User: A tryptophan stands out on one strand of the site, among charged and hydrophobic neighbors. The target is a YxeA family protein from Vagococcus silagei, and the binder is a 93-residue minibinder.

Target: MINMKKFLVFLLVSGVLVGGPLYYYYVNYNTTDYYTQINKGGKRTYDTEDGNPDARHYKYEYQLESFNDKGEKRVESFNTVEDKPLKENAYLKLKINKKKGVMGWEEVTKDALPKTIEEKFSK

Starting binder: SDVREIRIHAYRNRNGDLIIRIRIVDRDGNEYYFYYVEDRDDPLPRIQAQRRGDDDSARSLNLDEFEELLRELGGREALRRFREALEELRAQQ

Predicted structure:
């Protein structure tokens, strides 16, 4: 039989043990959508394999103004998968986490842009 | 299921992030690129896919979408090689 004090302690401890990891997951993996256009050239850069400076994988890094469906602006960096720039003037949807930055992106058509921000892009 | 090329490079970058890059070329010459990343202290992957060819496209994937697409494009061989590379790199921790 659990008395009232032991039961309350159990609830508090359980809440921390479950709520803590759920909160951590939300903060670290939750994303919101931001939209951008490839209207600046990318910077060619690279990372190295296993700390070997001669084993390089080139890519293009972009830093572009992006807007969510409420018109709020963010400027975050993201890069191509391959050693090839993205298509000039293409539109992207960026998945942005407040802590980790750009978690992923996809190419979209202009029609997929929220109406609230469509006028922010020249093309 | 005809694939012309499968190339896989698996490594850790300077930050210790686990990275697997995959390039698949199908019979029609379409190129498919995958960038699988596990940040050093983060067990959930970030997965980016890009296609180059008839129509260029790019999108992010979750793990299930990635494995299904990898199997579709490069067959069980591509999926097996990815899993082996992933396990080998994880064992280095």
């Amino acid at each position: 039989m659990i008395n009232m004090k032991k039961f309350l302690v159990f609830l508090l401890v359980s809440g921390v043990l479950v709520g803590g990891p759920l909160y951590y997951y939300y903060v670290n993996y939750n994303t919101t959508d931001y939209y951008t256009q490839i209207n600046k050239g990318g910077k060619r850069t690279y990372d190295t394999e296993d700390g070997n400076p001669d084993a390089r994988h080139y890519k293009y890094e972009y830093q572009l103004e992006s807007f969510n469906d409420k018109g709020e602006k963010r400027v975050e960096s993201f890069n191509t998968v391959e050693d090839k720039p993205l298509k000039e003037n293409a539109y992207l949807k960026l998945k942005i986490n407040k802590k980790k930055g750009v978690m992923g992106w996809e190419e979209v058509t202009k029609d997929a842009l929220p109406k609230t921000i469509e006028e922010k892009f020249s093309k | 299921s005809d694939v012309r090329e499968i190339r896989i490079h698996a490594y850790r970058n300077r930050n210790g992030d686990l990275i697997i890059r995959i390039r698949i070329v199908d019979r029609d010459g379409n190129e498919y690129y995958f960038y699988y990343v596990e940040d050093r202290d983060d067990p959930l992957p970030r997965i980016q896919a890009q296609r180059r060819g008839d129509d260029d496209s790019a999108r992010s994937l979750n793990l299930d979408e990635f494995e299904e697409l990898l199997r579709e494009l490069g067959g069980r061989e591509a999926l097996r090689r990815f899993r082996e590379a992933l396990e080998e790199l994880r064992a280095q921790q």

How do they meet?

Advisor: The complexes are computer models, so every structure and binding outcome here is a prediction rather than a measurement. The binder's fifth strand pairs with the target strand bearing that tryptophan, W105. Its middle strands face target V81 and E82, and its first strand reaches target D47, E49, D50 and H57. Each trial is compared with the parent, the best design so far.

User: What does Y11D do in the binder's first strand?

Advisor: It is predicted to weaken binding sharply. Y11 hydrogen-bonds to target D47 and rests against E49 and H57, whereas the variant has no reliable placement. Aspartate probably suffers both from losing the ring and from bringing negative charge to an acidic patch.

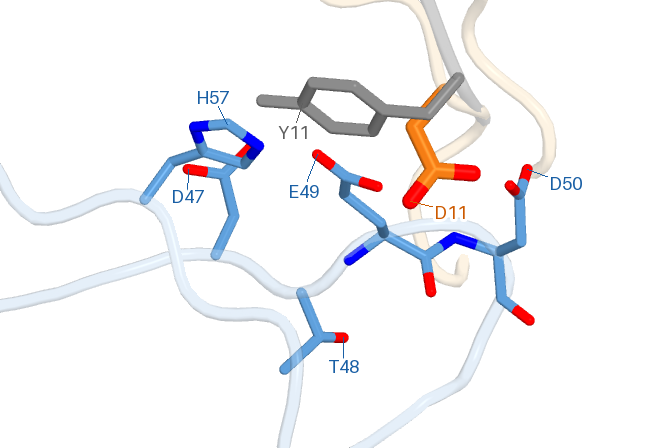
Y11D near target D47, E49 and H57, with the old side chain gray, the new one orange and target residues blue. Here and below, any dashes link polar atoms that lie close in one sampled model; the description keeps to bonds found in a majority of the models.

User: What about D42G in a loop, Q48Y in strand four and A58I in strand five?

Advisor: Together they are computed to be unfavorable. Glycine gives up D42's contacts with target Y29 and K100. Q48 touches target V81 and W105, but Y48 lies against M103. As the binder shifts, I58 pairs with the backbone of target W105 instead of E107. No single substitution can be blamed.

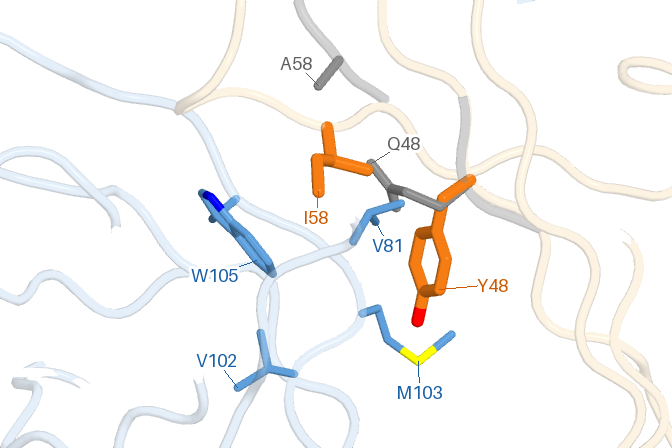
Q48Y and A58I with target V81, M103 and W105.

User: And R21M, in strand two, with Q48P?

Advisor: The pair is predicted to impair binding severely, and the binder's position becomes uncertain. Methionine cannot reproduce R21's salt bridge to target D47 or its hydrogen bond to the V81 backbone. Proline removes Q48's side-chain amide and may also distort the strand.

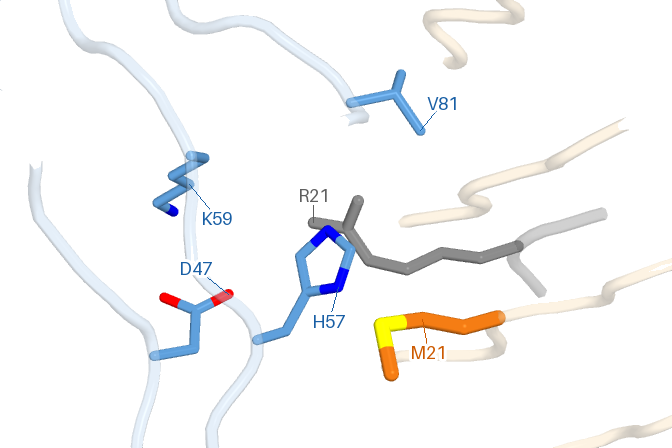
R21M near target D47, H57 and V81.

User: How do Q48A and Q50D fare, both in strand four?

Advisor: They are predicted to weaken binding, with no dependable pose to inspect. Alanine lacks the group through which Q48 bonds to the target's W105 backbone. Q50 only grazes the target around E82, but an aspartate there might be repelled.

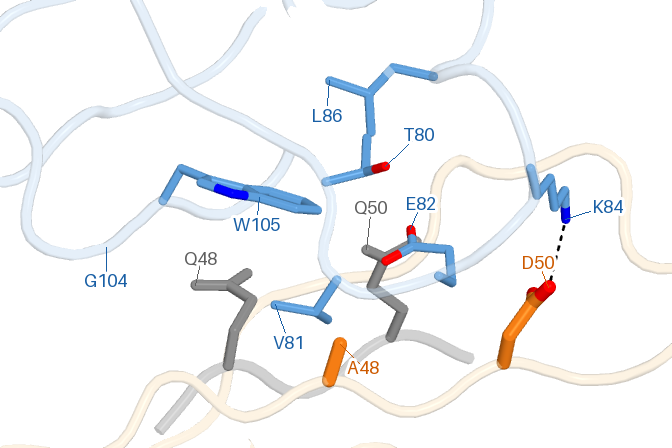
Q48A and Q50D near target V81, E82 and W105.

User: What follows from D42N, Q48E and A58V?

Advisor: This combination is computed to be strongly unfavorable. Asparagine cannot keep D42's salt bridge to target K100, glutamate cannot donate Q48's hydrogen bond, and valine adds bulk beside target W105. These are only possible causes, since the model settles on no trustworthy arrangement.

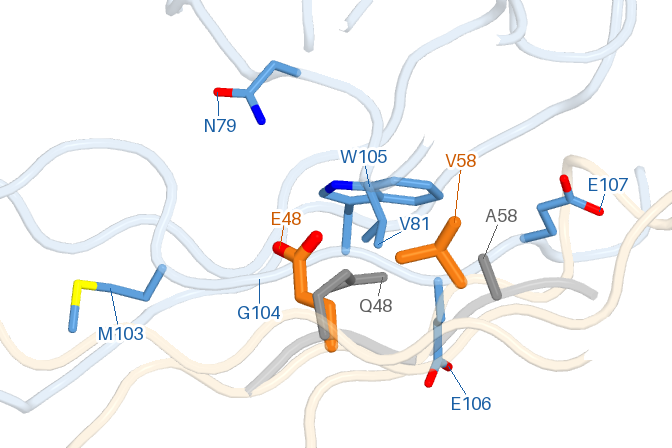
Q48E and A58V near target V81, W105 and E107.

User: Suppose Q48E comes with R12Y in strand one and L44K in a loop?

Advisor: A large loss of binding is predicted, again without a clear docking position. In the parent, R12 bonds to target D50 through its backbone, and L44 lies against target Y25 and Y29. Lysine may suit those rings less well. Q48E is shared with the previous trial but is never tested alone.

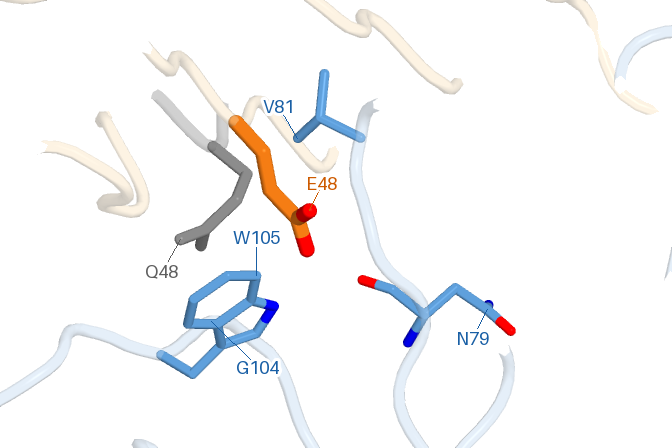
Q48E near target V81 and W105.

User: What does D56H do in strand five?

Advisor: It is predicted to strengthen binding greatly, and this design becomes the parent. D56 has no lasting target contact, while H56 nestles against target L86, K87 and E107 and hydrogen-bonds to the K87 backbone. Removing an acid near E107 plausibly helps too.

The binder also shifts, with A58 now pairing with target W105. Binder N13 and R14 gain hydrogen bonds to target D47 and T48, respectively, while binder Y35 leaves target V81.

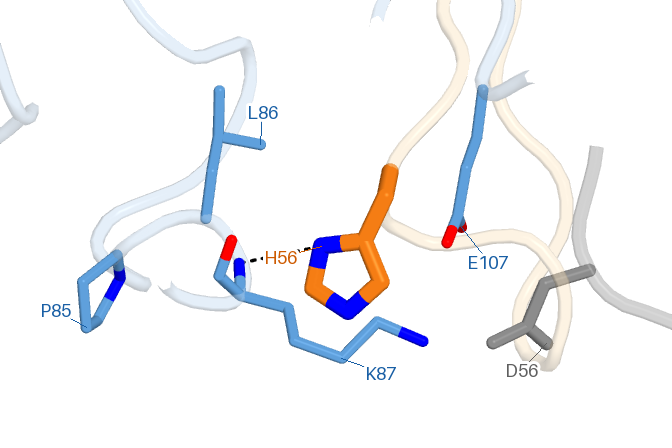
D56H with target L86, K87 and E107.

User: From there, what about Y11M, Q48K and A58E?

Advisor: They are predicted to impair binding heavily. The binder docks differently, with M11 against target F78, T80, V102 and W105, away from Y11's partners E49 and H57. Positions 48 and 58 lose their bonds to the target's M103 and W105 backbones. New hydrophobic contacts apparently do not make up for the old arrangement.

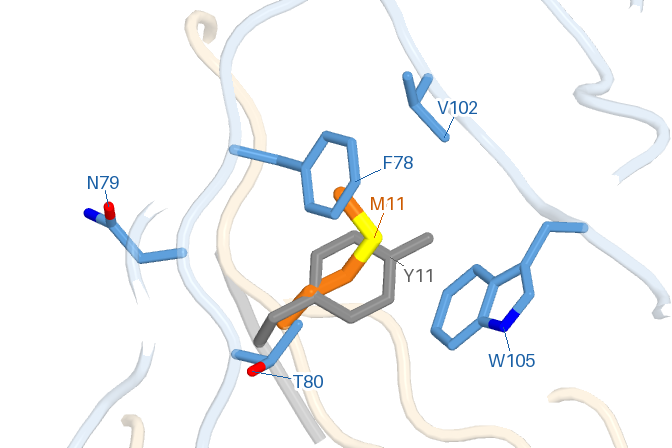
Y11M with target F78, T80, V102 and W105.

User: And H56V alone?

Advisor: It is computed to be unfavorable. Valine touches target K87, A90, L92 and E107, and its backbone bonds to W105. However, histidine's hydrogen bond to K87 disappears, as does the one from binder N13 to target D47. Those polar links may matter in this pose.

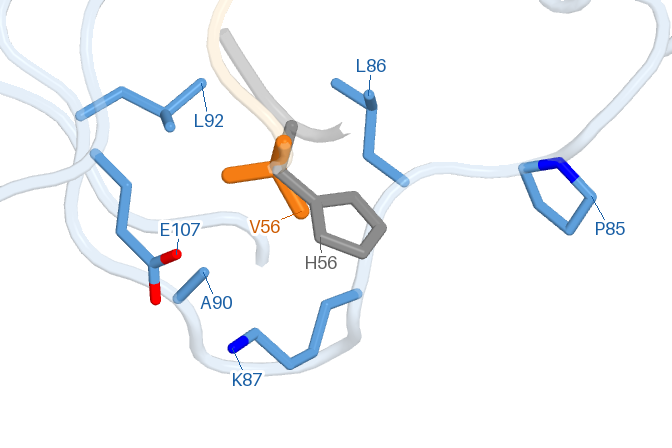
H56V with target K87, A90, L92 and E107.

User: What happens with R12Y and, in the nearby loop, R14I?

Advisor: The predictions show weaker binding. R12 and R14 pair with the backbones of target D50 and T48, but Y12 merely brushes that stretch and I14 makes no persistent contact. Although the lost bonds are backbone ones, the arginines may help hold the segment against this acidic region.

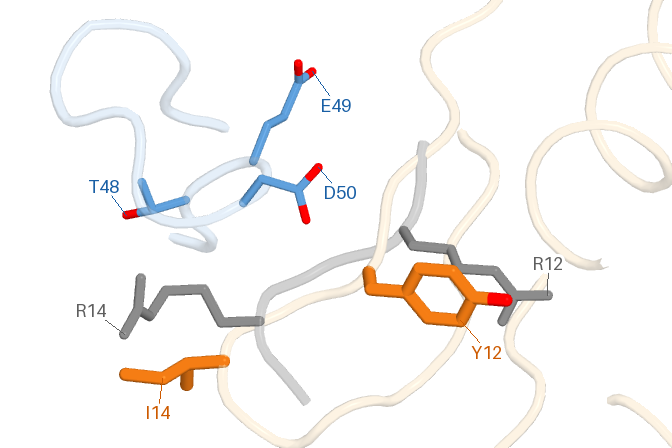
R12Y and R14I near target T48, E49 and D50.

User: How about D55R in the loop before strand five, with H56V and S60L?

Advisor: These are predicted to improve binding, and all three pass into the new parent. R55 trades aspartate's salt bridge with target K84 for contact with E107. In a shifted pose, V56 lies against target W105 and pairs with the E107 backbone. L60 keeps serine's contact with target M103 and adds backbone pairing there.

More extensive strand pairing could explain the gain. Since H56V alone is unfavorable, valine's value seems to depend on its companions.

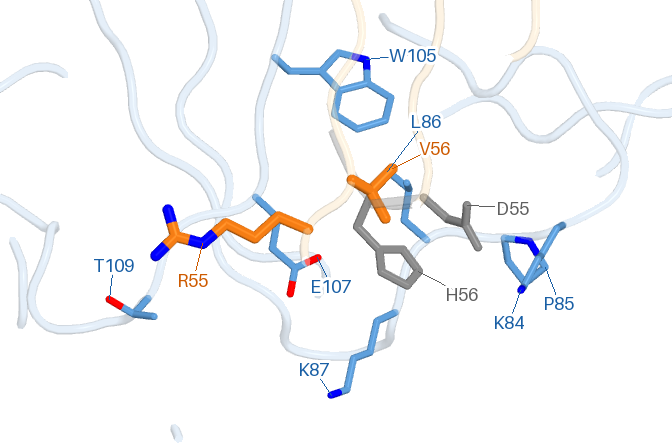
H56V and D55R with target K84, W105 and E107.

User: What do three phenylalanines do, as Y11F, R12F and A58F?

Advisor: They are computed to be highly unfavorable. F11 still touches target E49 and H57, and F12 still pairs with D50. F58 contacts target G104 and W105 but loses alanine's backbone pairing. The binder shifts, and its Q48 separates from target N79 and V81. A ring at 58 may be too bulky, though its effect is not isolated.

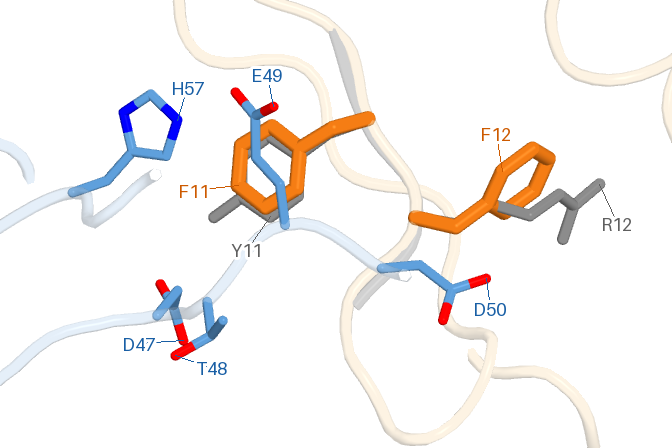
Y11F and R12F with target D47, E49, D50 and H57.

User: And Y35R in strand three, with A58S?

Advisor: This pair is predicted to strengthen binding and is carried forward as the parent. Position 35 exchanges contact with target V81 for a salt bridge to D47, despite the positive K59 nearby. S58 preserves alanine's pairing and contact with target W105, and binder Q48 gains a hydrogen bond to target N79. The salt bridge is a plausible cause, but serine may contribute.

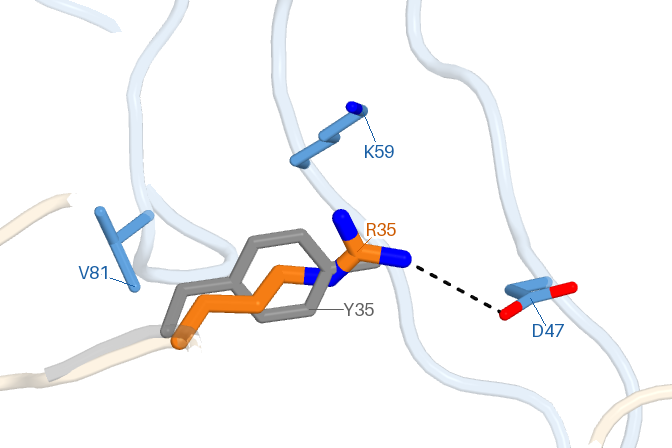
Y35R with target D47, K59 and V81.

User: What does R55H change?

Advisor: Predicted binding is essentially unchanged, so the parent keeps arginine. R55 leans on target E107, which histidine only skims. That contact therefore seems to add little.

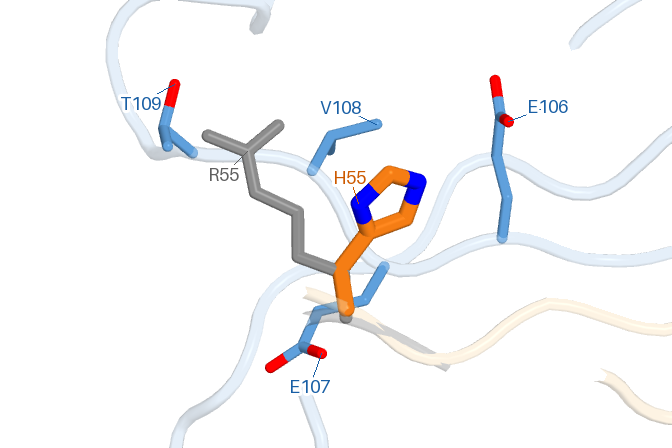
R55H near target E106 and E107.

User: And H9L, in strand one?

Advisor: It is computed to be roughly neutral and is not retained. Histidine touches and hydrogen-bonds to target E49, whereas leucine rests against target H57. One contact may offset the other, or neither may matter much.

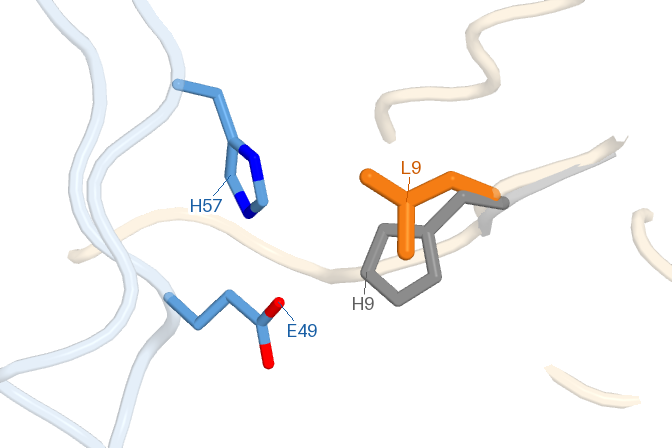
H9L with target E49 and H57.

User: What about R23K in strand two with L60P?

Advisor: The combination is predicted to impair binding. Neither side chain at 23 holds a steady target contact. P60 still touches target M103 but loses the backbone pairing, as expected for a residue with no amide hydrogen. That makes proline the likelier cause.

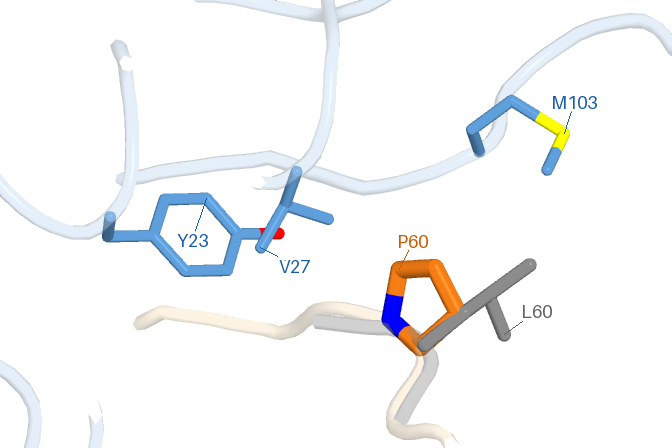
L60P near target Y23, V27 and M103.

User: How do V56D and S57L fare in strand five?

Advisor: They are predicted to weaken binding substantially. D56 keeps the backbone bonds to target E107, but it loses valine's contact with W105 and sets one acid beside another. L57 touches target E106, as serine does. The pose shifts, and the aspartate is the more probable reason, consistent with the earlier gain from D56H.

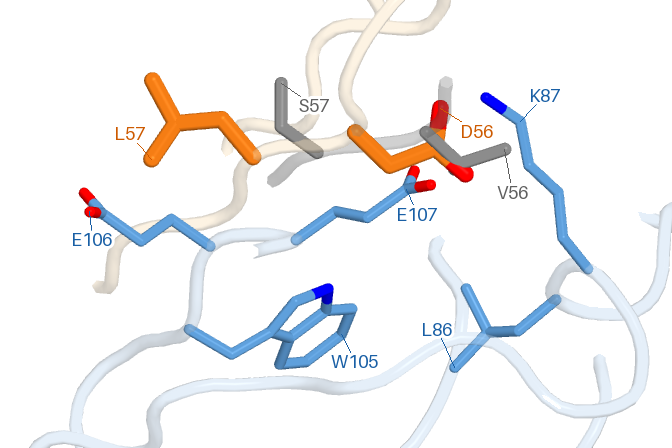
V56D and S57L with target W105, E106 and E107.

User: And Q50H with L60F?

Advisor: That pair is computed to be unfavorable. In this parent, Q50 touches target T80, V81, E82 and W105, hydrogen-bonding to the V81 backbone and to both backbone and side chain of E82. Histidine keeps much of this but loses E82. F60 retains leucine's contacts with target M103, so the change at 50 is the more visible explanation.

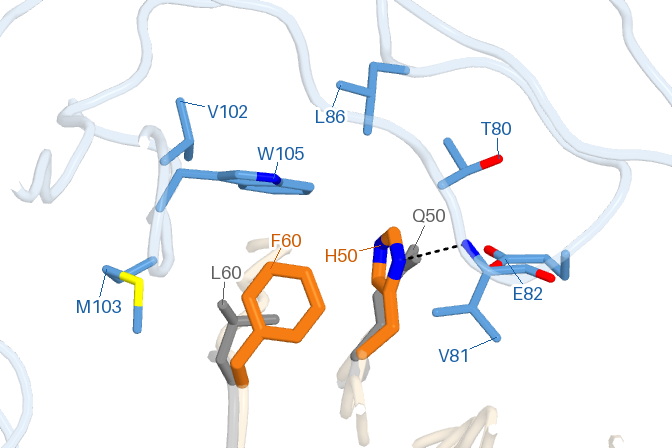
Q50H and L60F with target V81, E82, M103 and W105.

User: Which design is best overall, and what does this target want?

Advisor: The best carries Y35R, D55R, D56V, A58S and S60L. It is predicted to bind far more strongly than the starting design, with a confidently modeled interface.

Final binder: SDVREIRIHAYRNRNGDLIIRIRIVDRDGNEYYFRYVEDRDDPLPRIQAQRRGDRVSSRLLNLDEFEELLRELGGREALRRFREALEELRAQQ

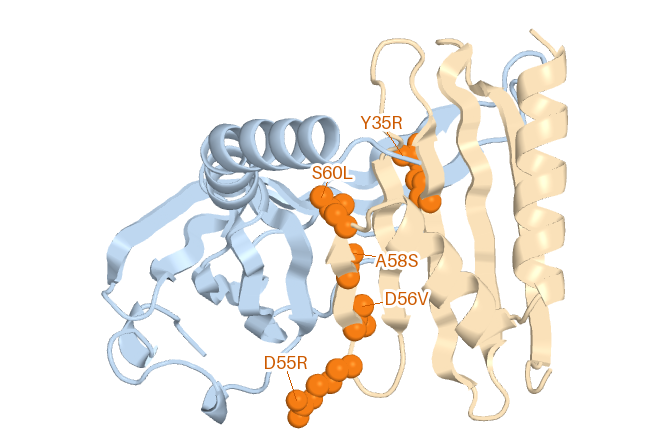
The whole final complex, with the target pale blue, the binder pale orange and side chains that differ from the start as orange spheres.

The predictions favor a fifth strand that pairs through binder positions 56, 58 and 60 with target E107, W105 and M103. They favor an uncharged residue at 56, histidine or valine depending on its neighbors, a small one at 58 and leucine at 60. Glutamines at binder 48 and 50 supply hydrogen bonds along target N79 to E82.

At the target's acidic D47 to D50 stretch, the favored binder has tyrosine at 11, backbone pairing from arginines 12 and 14, and arginine at 35 facing D47. Binder positions 9 and 55 tolerate the alternatives tried.

The predictions argue against aspartate at 11 or 56 and, less firmly because those substitutions come in groups, against proline in the contacting strands, bulk at 58 and replacing either glutamine.